The target is a META domain-containing protein from Mesonia.

Target sequence: MKNIGLVLIVMVFSVFGCKSPKEAVAELQSGKYDIVSINGEEIDDKAQVDINFNTEASRVTGSAGCNKYTASYTVENGMLEVKQAAVTKMSCMFMSIETQFLKAMSQVKSYKYKEDMILLLDENKNVILKGKK

Starting antibody Fv, numbered sequentially along each chain: VH: DVQLQESGPSLVKPSQTLSLTCSVTGDSMTNELWSWIRKFPGNRLEYMGYVFGEEITDYNPSLKSRISITRDTSKNQYYLDLNSVTTEDTATYYCANDGLEYWGQGTLVTVSA VL: DIVLTQSPATLSVTPGNSVSLSCRASQSIYKSLHWYQQKSHESPRLLIKYASELHSGIPSRFSGSGSGTDFTLSINSVETEDFGMYFCQQFFGGRITFGGGTKLEIK

Backbone model:
Amino acid sequence: MKNIGLVLIVMVFSVFGCKSPKEAVAELQSGKYDIVSINGEEIDDKAQVDINFNTEASRVTGSAGCNKYTASYTVENGMLEVKQAAVTKMSCMFMSIETQFLKAMSQVKSYKYKEDMILLLDENKNVILKGKK
Amino acid sequence: DVQLQESGPSLVKPSQTLSLTCSVTGDSMTNELWSWIRKFPGNRLEYMGYVFGEEITDYNPSLKSRISITRDTSKNQYYLDLNSVTTEDTATYYCANDGLEYWGQGTLVTVSA
Amino acid sequence: DIVLTQSPATLSVTPGNSVSLSCRASQSIYKSLHWYQQKSHESPRLLIKYASELHSGIPSRFSGSGSGTDFTLSINSVETEDFGMYFCQQFFGGRITFGGGTKLEIK
Repeated sequence: MKNIGLVLIVMVFSVFGCKSPKEAVAELQSGKYDIVSINGEEIDDKAQVDINFNTEASRVTGSAGCNKYTASYTVENGMLEVKQAAVTKMSCMFMSIETQFLKAMSQVKSYKYKEDMILLLDENKNVILKGKK
Repeated sequence: DVQLQESGPSLVKPSQTLSLTCSVTGDSMTNELWSWIRKFPGNRLEYMGYVFGEEITDYNPSLKSRISITRDTSKNQYYLDLNSVTTEDTATYYCANDGLEYWGQGTLVTVSA
Repeated sequence: DIVLTQSPATLSVTPGNSVSLSCRASQSIYKSLHWYQQKSHESPRLLIKYASELHSGIPSRFSGSGSGTDFTLSINSVETEDFGMYFCQQFFGGRITFGGGTKLEIK
């Protein structure tokens, strides 16, 4: 994990600066991402599912489809855990997407950035949520 | 069980701001959303809006720019401010929890010169 | 906004008889409808959740039915304590709205 200057983690592969400590993990930054896929399935963008990180308060908020949500999270060295969310009590046609999204959020264990996207991963490093700026 | 109680003035003059407090007691650890509803003479109910979590609000568009709903978590209190009132804002005002399961007793506010 | 239209506006009934109150939505809200009772000088009281689920502590003479756009609250064998206002409330989509109410009064 973290606290590794140029101490590179042993990997297989052709890194000619030697195997270094594991790549430095980008710090989680405040910002809003529109969710484009859940568990590898693209979702109807009319559902307007999003994640807004507030790193000053260690909170995540957004729209889950039919409802707004808020939750605390903890983060350390690229490991991210989202606590149980509080969710408003509306219904709409996107309840199935909302259920899938909230379940995926509860399974997040880490994150990584790729271009203008955030990828949220489960404990097996599967990408379970993709968010786009 | 959650208990809610509205408090504030019963008489407000036109053009002033109506300010009400909702005090919440009981176990409310799962309740993050607090609503204001009003009932006009003639029994029409209007959902005014809510505050959810720290900063999330949603207001009835008919009240937009005049309404503010805020919270003070340290006091277990939620507030309604309605600016620039007219006699048409005369109503009984209720606070309620998420899902509108528990309502306060209601407070009648009369707007009159 | 989704408009809820309640009918009749006033319903007169002799205690012991049964009644039905109507609520119609301007678009499908599936089962996303609650029913409330409000007696004089009281706060609204939740009766029926999700169109048909009896709320805890509510007498079984109350029941709800319907889905989509047409909803019914039924009261079997009306008791004197049942007189008052009845409102439907929807929570589908973005904003909560209420029906205009039905006044249940003694005949």

All structures and binding outcomes here come from computation, not from experiments.

## Design 1: light-chain F92M and R95T

In CDR-L3, Phe92 rested against target Ser91 and Cys92, while Arg95 grazed target Met90. Predicted binding was far weaker with the two mutations, so the starting antibody remained the template. No reliable pose emerged, and neither change could be singled out.

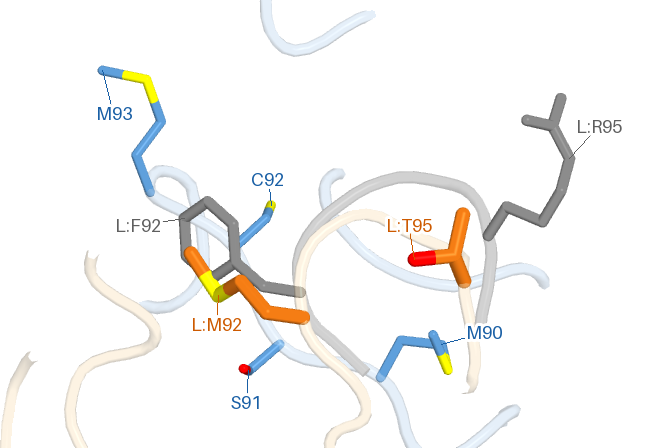
Light-chain F92M and R95T near target Met90 to Met93, with old side chains gray, new ones orange and target residues blue. Only one of the repeated predictions is pictured each time, with dashes for its possible hydrogen bonds; a bond that most other predictions lack is treated as absent in the text.

## Design 2: light-chain Y30E

Tyr30, in CDR-L1, had no consistent contact with the target. The mutant performed about the same in silico and was not kept. It took a different pose, with Glu30 against target Glu76, a pairing of like charges that would normally offer little.

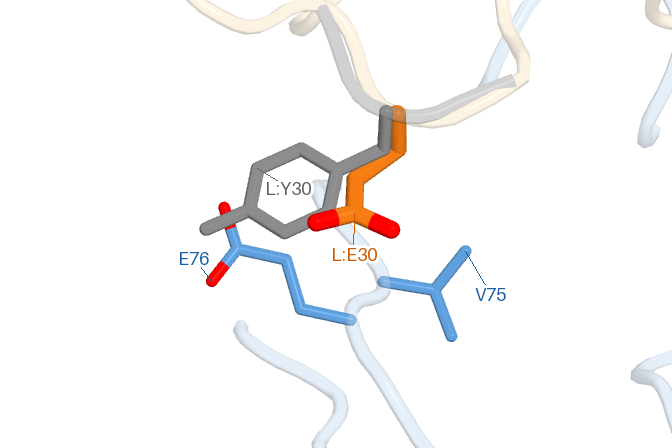
Light-chain Y30E near target Val75 and Glu76, with the old binder laid onto the new pose.

## Design 3: light-chain G94E and I96R

Gly94 brushed target Met90, and Ile96 packed against it. The calculation favored this pair, which became the template. Glu94 remained peripheral, while Arg96 kept the Met90 contact and hydrogen-bonded to the backbone of target Lys89. Arginine can pack with its stem and bond with its tip, a plausible advantage, though the mutations were not separated.

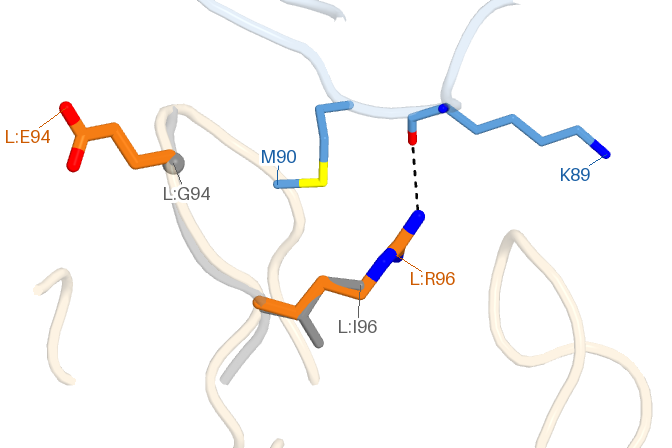
Light-chain I96R and G94E beside target Lys89 and Met90.

## Design 4: light-chain R95S

Arg95 made only glancing contact with target Met90. Serine was predicted to destabilize the complex severely and was dropped. The model found no dependable pose, which so small a contact does not explain.

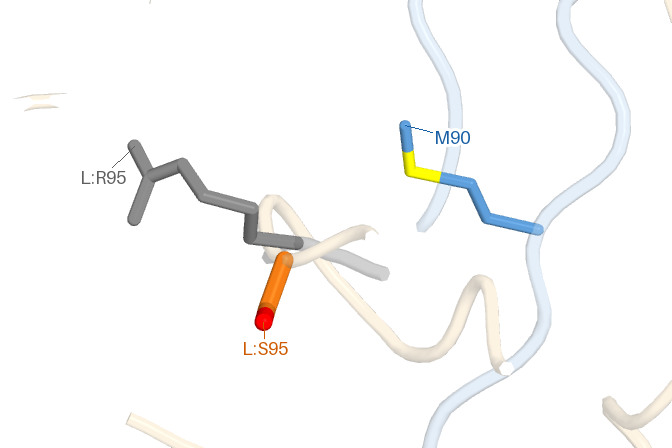
Light-chain R95S near target Met90.

## Design 5: heavy-chain F52I and light-chain R96W

Phe52, in CDR-H2, covered target Lys68 to Thr70 and Ala86 to Thr88. Arg96 held target Lys89 and Met90. This design underperformed badly in silico, leaving the template unchanged. Its pose was uncertain; isoleucine's early branch or tryptophan's bulk may have fitted poorly.

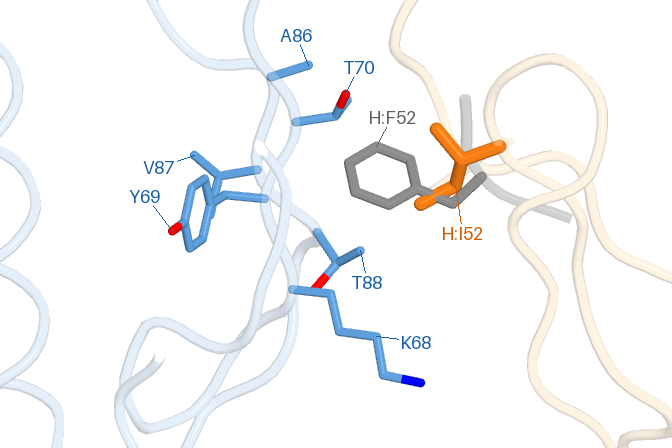
Heavy-chain F52I with target Lys68 to Thr70 and Ala86 to Thr88, the variant laid onto the earlier pose.

## Design 6: heavy-chain Y50D

Tyr50, in CDR-H2, just reached target Lys68. The calculation strongly disfavored aspartate, and tyrosine stayed. Asp50 formed a salt bridge with Lys68, and heavy-chain Asp98 gained contacts with target Thr88 and the Lys89 backbone, but light-chain Arg96 lost its bond to that backbone. Removing the ring may have unsettled the neighboring side chains.

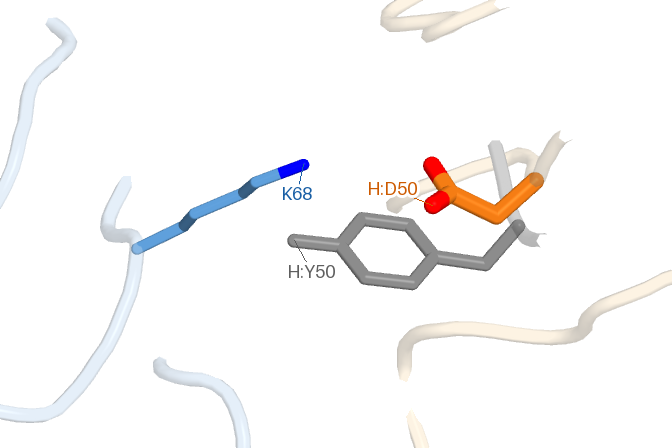
Heavy-chain Y50D beside target Lys68.

## Design 7: light-chain F92W

Phe92 lay against target Ser91 and Cys92. Tryptophan strengthened predicted binding and joined the template. It preserved those contacts and also reached target Met93, so the larger ring probably buried more of this loop's nonpolar surface.

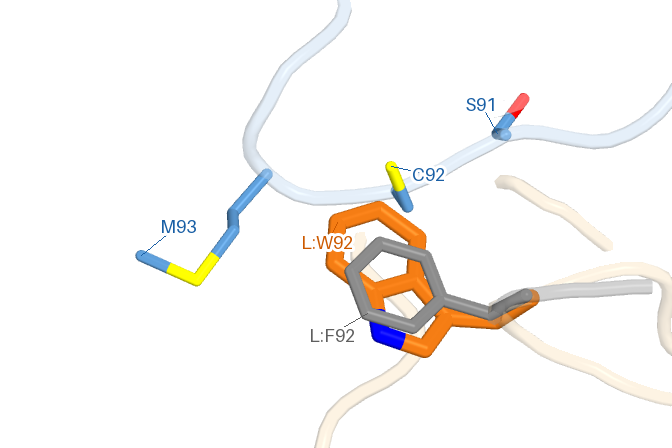
Light-chain F92W with target Ser91, Cys92 and Met93.

## Design 8: light-chain S32Y and F91M

Ser32 hydrogen-bonded to target Ser91. Phe91 packed against target Met90 and Ser91 and shared a backbone hydrogen bond with the latter. By the model, the mutant was much less likely to bind, and it was set aside.

Tyr32 touched Ser91 without bonding to it. Met91 kept the backbone bond but shifted its packing to target Lys89 and Met90, and light-chain Arg96 lost its Lys89 bond. The missing hydrogen bonds may account for the decline.

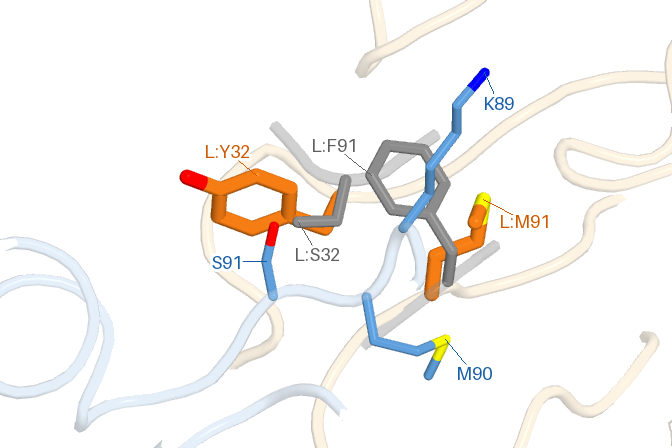
Light-chain F91M and S32Y with target Lys89, Met90 and Ser91.

## Design 9: light-chain R96P

Arg96 bonded to the backbone of target Lys89 and leaned on Met90. Predicted binding fell sharply with proline, so arginine stayed. Pro96 still packed against Met90 but had no hydrogen-bond donor. Packing alone appeared insufficient, although proline may also have distorted CDR-L3.

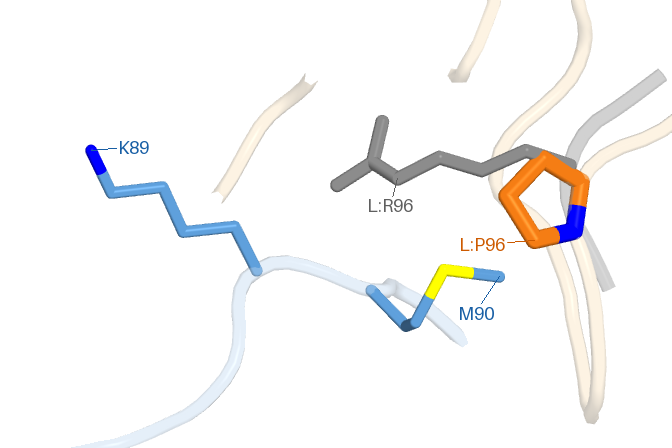
Light-chain R96P beside target Lys89 and Met90.

## Design 10: heavy-chain I56N and light-chain F91Y

Ile56, in CDR-H2, sat against target Thr61 and Lys68, while Phe91 engaged target Met90 and Ser91. The pair was heavily disfavored by the calculation and discarded. No trustworthy pose was obtained. Both mutations put polar groups at packing sites, and either could have been costly.

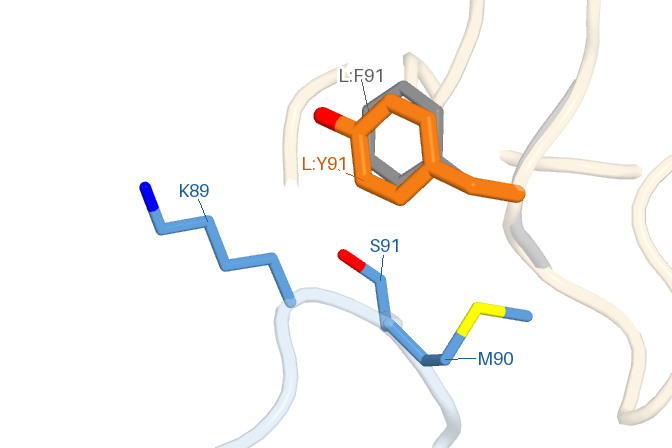
Light-chain F91Y with target Lys89, Met90 and Ser91, the variant laid onto the earlier pose.

## Design 11: heavy-chain D58E and light-chain S32G

Asp58, in CDR-H2, skimmed target Lys68, and Ser32 hydrogen-bonded to target Ser91. The design fell far behind the template in silico and was not kept. The longer Glu58 formed a salt bridge with Lys68, but Gly32 had no lasting target contact. An exposed salt bridge may have been a poor trade for the serine's hydrogen bond.

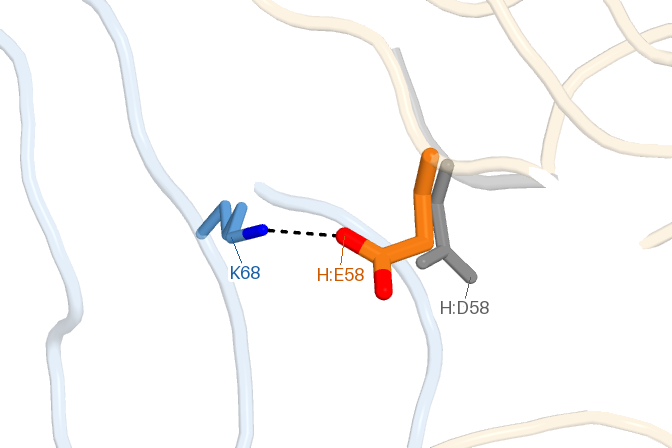
Heavy-chain D58E beside target Lys68.

## Design 12: heavy-chain L33Q and F52L

Leu33, in CDR-H1, touched target Thr88, while Phe52 spanned target Lys68 to Thr70 and Ala86 to Thr88. Together, the mutations were predicted to stabilize the complex, and this became the template.

Gln33 and Leu52 retained their predecessors' contacts. Elsewhere in the heavy chain, Tyr50 now packed against Thr88, and Asp98 formed a salt bridge with target Lys89. The pair may have let the heavy chain settle more snugly, though neither mutation could be credited alone.

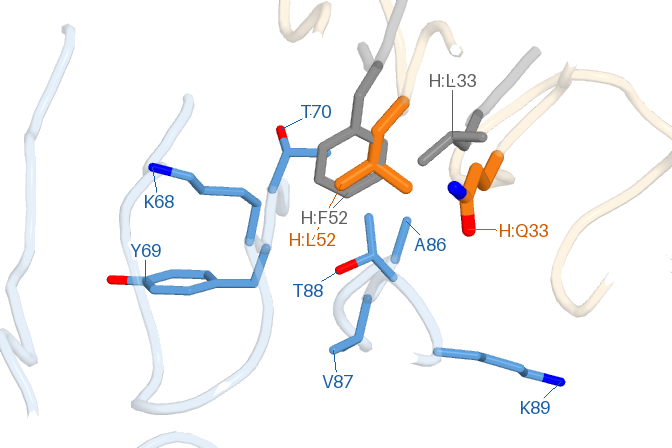
Heavy-chain F52L and L33Q with target Lys68 to Thr70 and Ala86 to Lys89.

## Design 13: heavy-chain N31L and E32K

In CDR-H1, Asn31 hydrogen-bonded to target Arg59 and contacted Ala86, which Glu32 only brushed. Predicted binding was essentially unchanged, and the template stood. Leu31 traded its contacts for packing against target Gln84, while Lys32 stayed marginal, suggesting a tolerant edge of the interface.

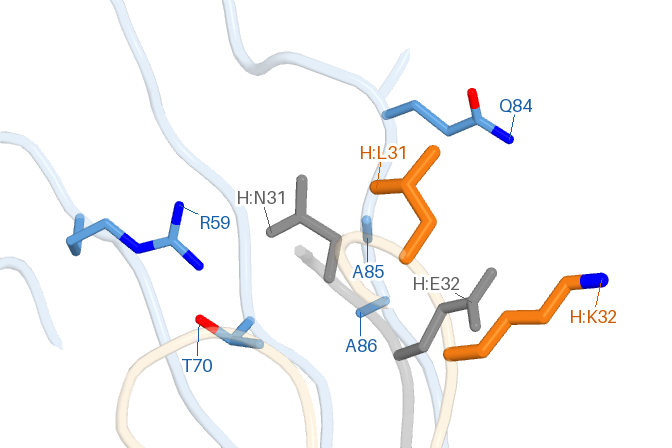
Heavy-chain N31L and E32K near target Arg59, Thr70 and Gln84 to Ala86.

## Design 14: heavy-chain D98E and light-chain R95K

Asp98, in CDR-H3, packed against target Lys89 and formed a salt bridge with it, while Arg95 grazed target Met90. The calculation rated the mutant about level with the template, which was retained.

Glu98 instead contacted target Thr88 and bonded to the Lys89 backbone. In the heavy chain, Glu101 took over the salt bridge, Gln33 bonded to the backbone of target Val87, and Leu52 lost touch with Thr88. These exchanges seemed to cancel. Lys95 kept arginine's positive charge and faint contact.

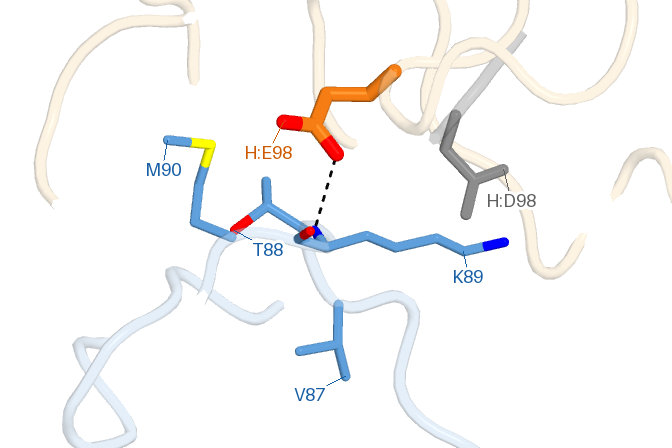
Heavy-chain D98E with target Val87 to Met90.

## Design 15: light-chain R95I and R96A

Arg95 lay at the fringe of target Met90, while Arg96 packed against it and bonded to the target's Lys89 backbone. The mutant underperformed in silico and was dropped. Both new residues only brushed Met90. Losing Arg96's bond and packing was a likely cause, though the change at 95 may have contributed.

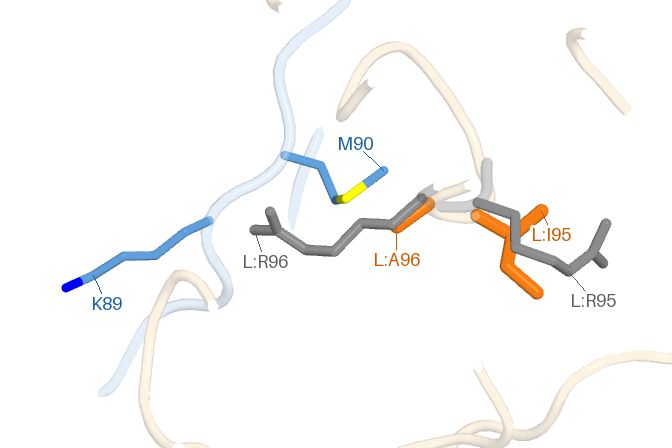
Light-chain R96A and R95I near target Lys89 and Met90.

## Design 16: light-chain G93N

Gly93 shared a backbone hydrogen bond with target Ser91. Asparagine left the design about as likely to bind, by the model, and was not adopted. The bond survived, presumably because it needed no particular side chain.

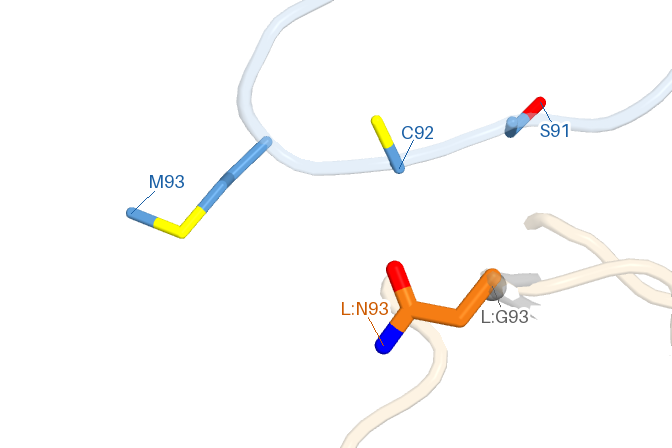
Light-chain G93N near target Ser91, Cys92 and Met93.

## Design 17: heavy-chain D98E

Asp98, with its packing and salt bridge to target Lys89, was now mutated alone. Predicted binding held roughly steady, and aspartate stayed. Glu98 again switched to target Thr88 and the Lys89 backbone, while heavy-chain Leu52 lost its Thr88 contact, an apparently even exchange.

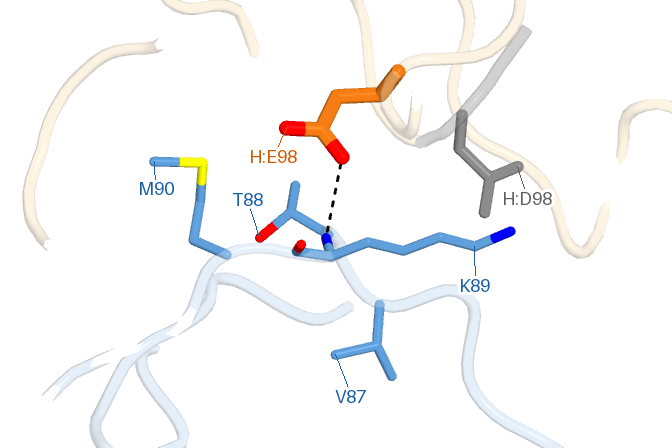
Heavy-chain D98E with target Val87, Thr88, Lys89 and Met90.

## What the predictions favor

Design 12 was the best overall, with a confidently modelled interface and far stronger predicted binding than the start. It carried heavy-chain L33Q and F52L and light-chain F92W, G94E and I96R.

Final sequence: VH: DVQLQESGPSLVKPSQTLSLTCSVTGDSMTNEQWSWIRKFPGNRLEYMGYVLGEEITDYNPSLKSRISITRDTSKNQYYLDLNSVTTEDTATYYCANDGLEYWGQGTLVTVSA VL: DIVLTQSPATLSVTPGNSVSLSCRASQSIYKSLHWYQQKSHESPRLLIKYASELHSGIPSRFSGSGSGTDFTLSINSVETEDFGMYFCQQFWGERRTFGGGTKLEIK

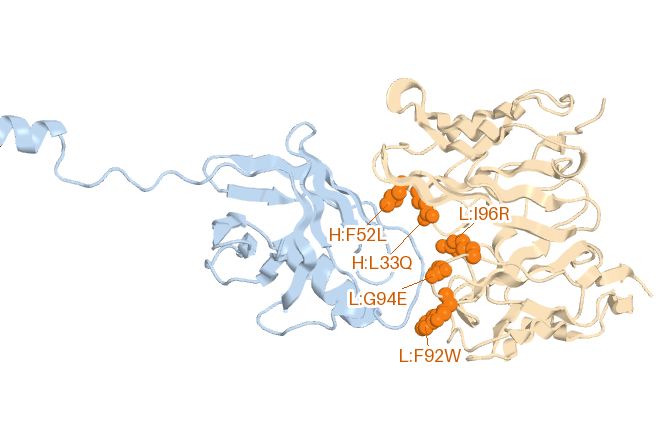
The final complex, with the target pale blue, the binder pale orange and the changed side chains as orange spheres.

The predictions favored a close grip on the target loop from Ala86 to Met93. On the light chain, that meant a large aromatic at 92 reaching target Met93, and arginine at 96 packing against Met90 while bonding to the Lys89 backbone. Ser32 and the backbones of Phe91 and Gly93 hydrogen-bonded to target Ser91. Designs altering light-chain Ser32 or Phe91 fared much worse, though always with a second mutation.

On the heavy chain, the favored arrangement put nonpolar Leu52 and Ile56 on the target strands around Thr61 and Lys68 to Thr70, with Gln33 and Tyr50 against target Thr88. Either acidic residue suited position 98, near target Lys89. Heavy-chain 31 and 32 and light-chain 93 tolerated the changes tried.

The calculations argued against replacing light-chain Arg96, or giving up heavy-chain Tyr50 or existing hydrogen bonds for a salt bridge to target Lys68. They also favored keeping a positive residue at light-chain 95, despite its minimal contact with the target.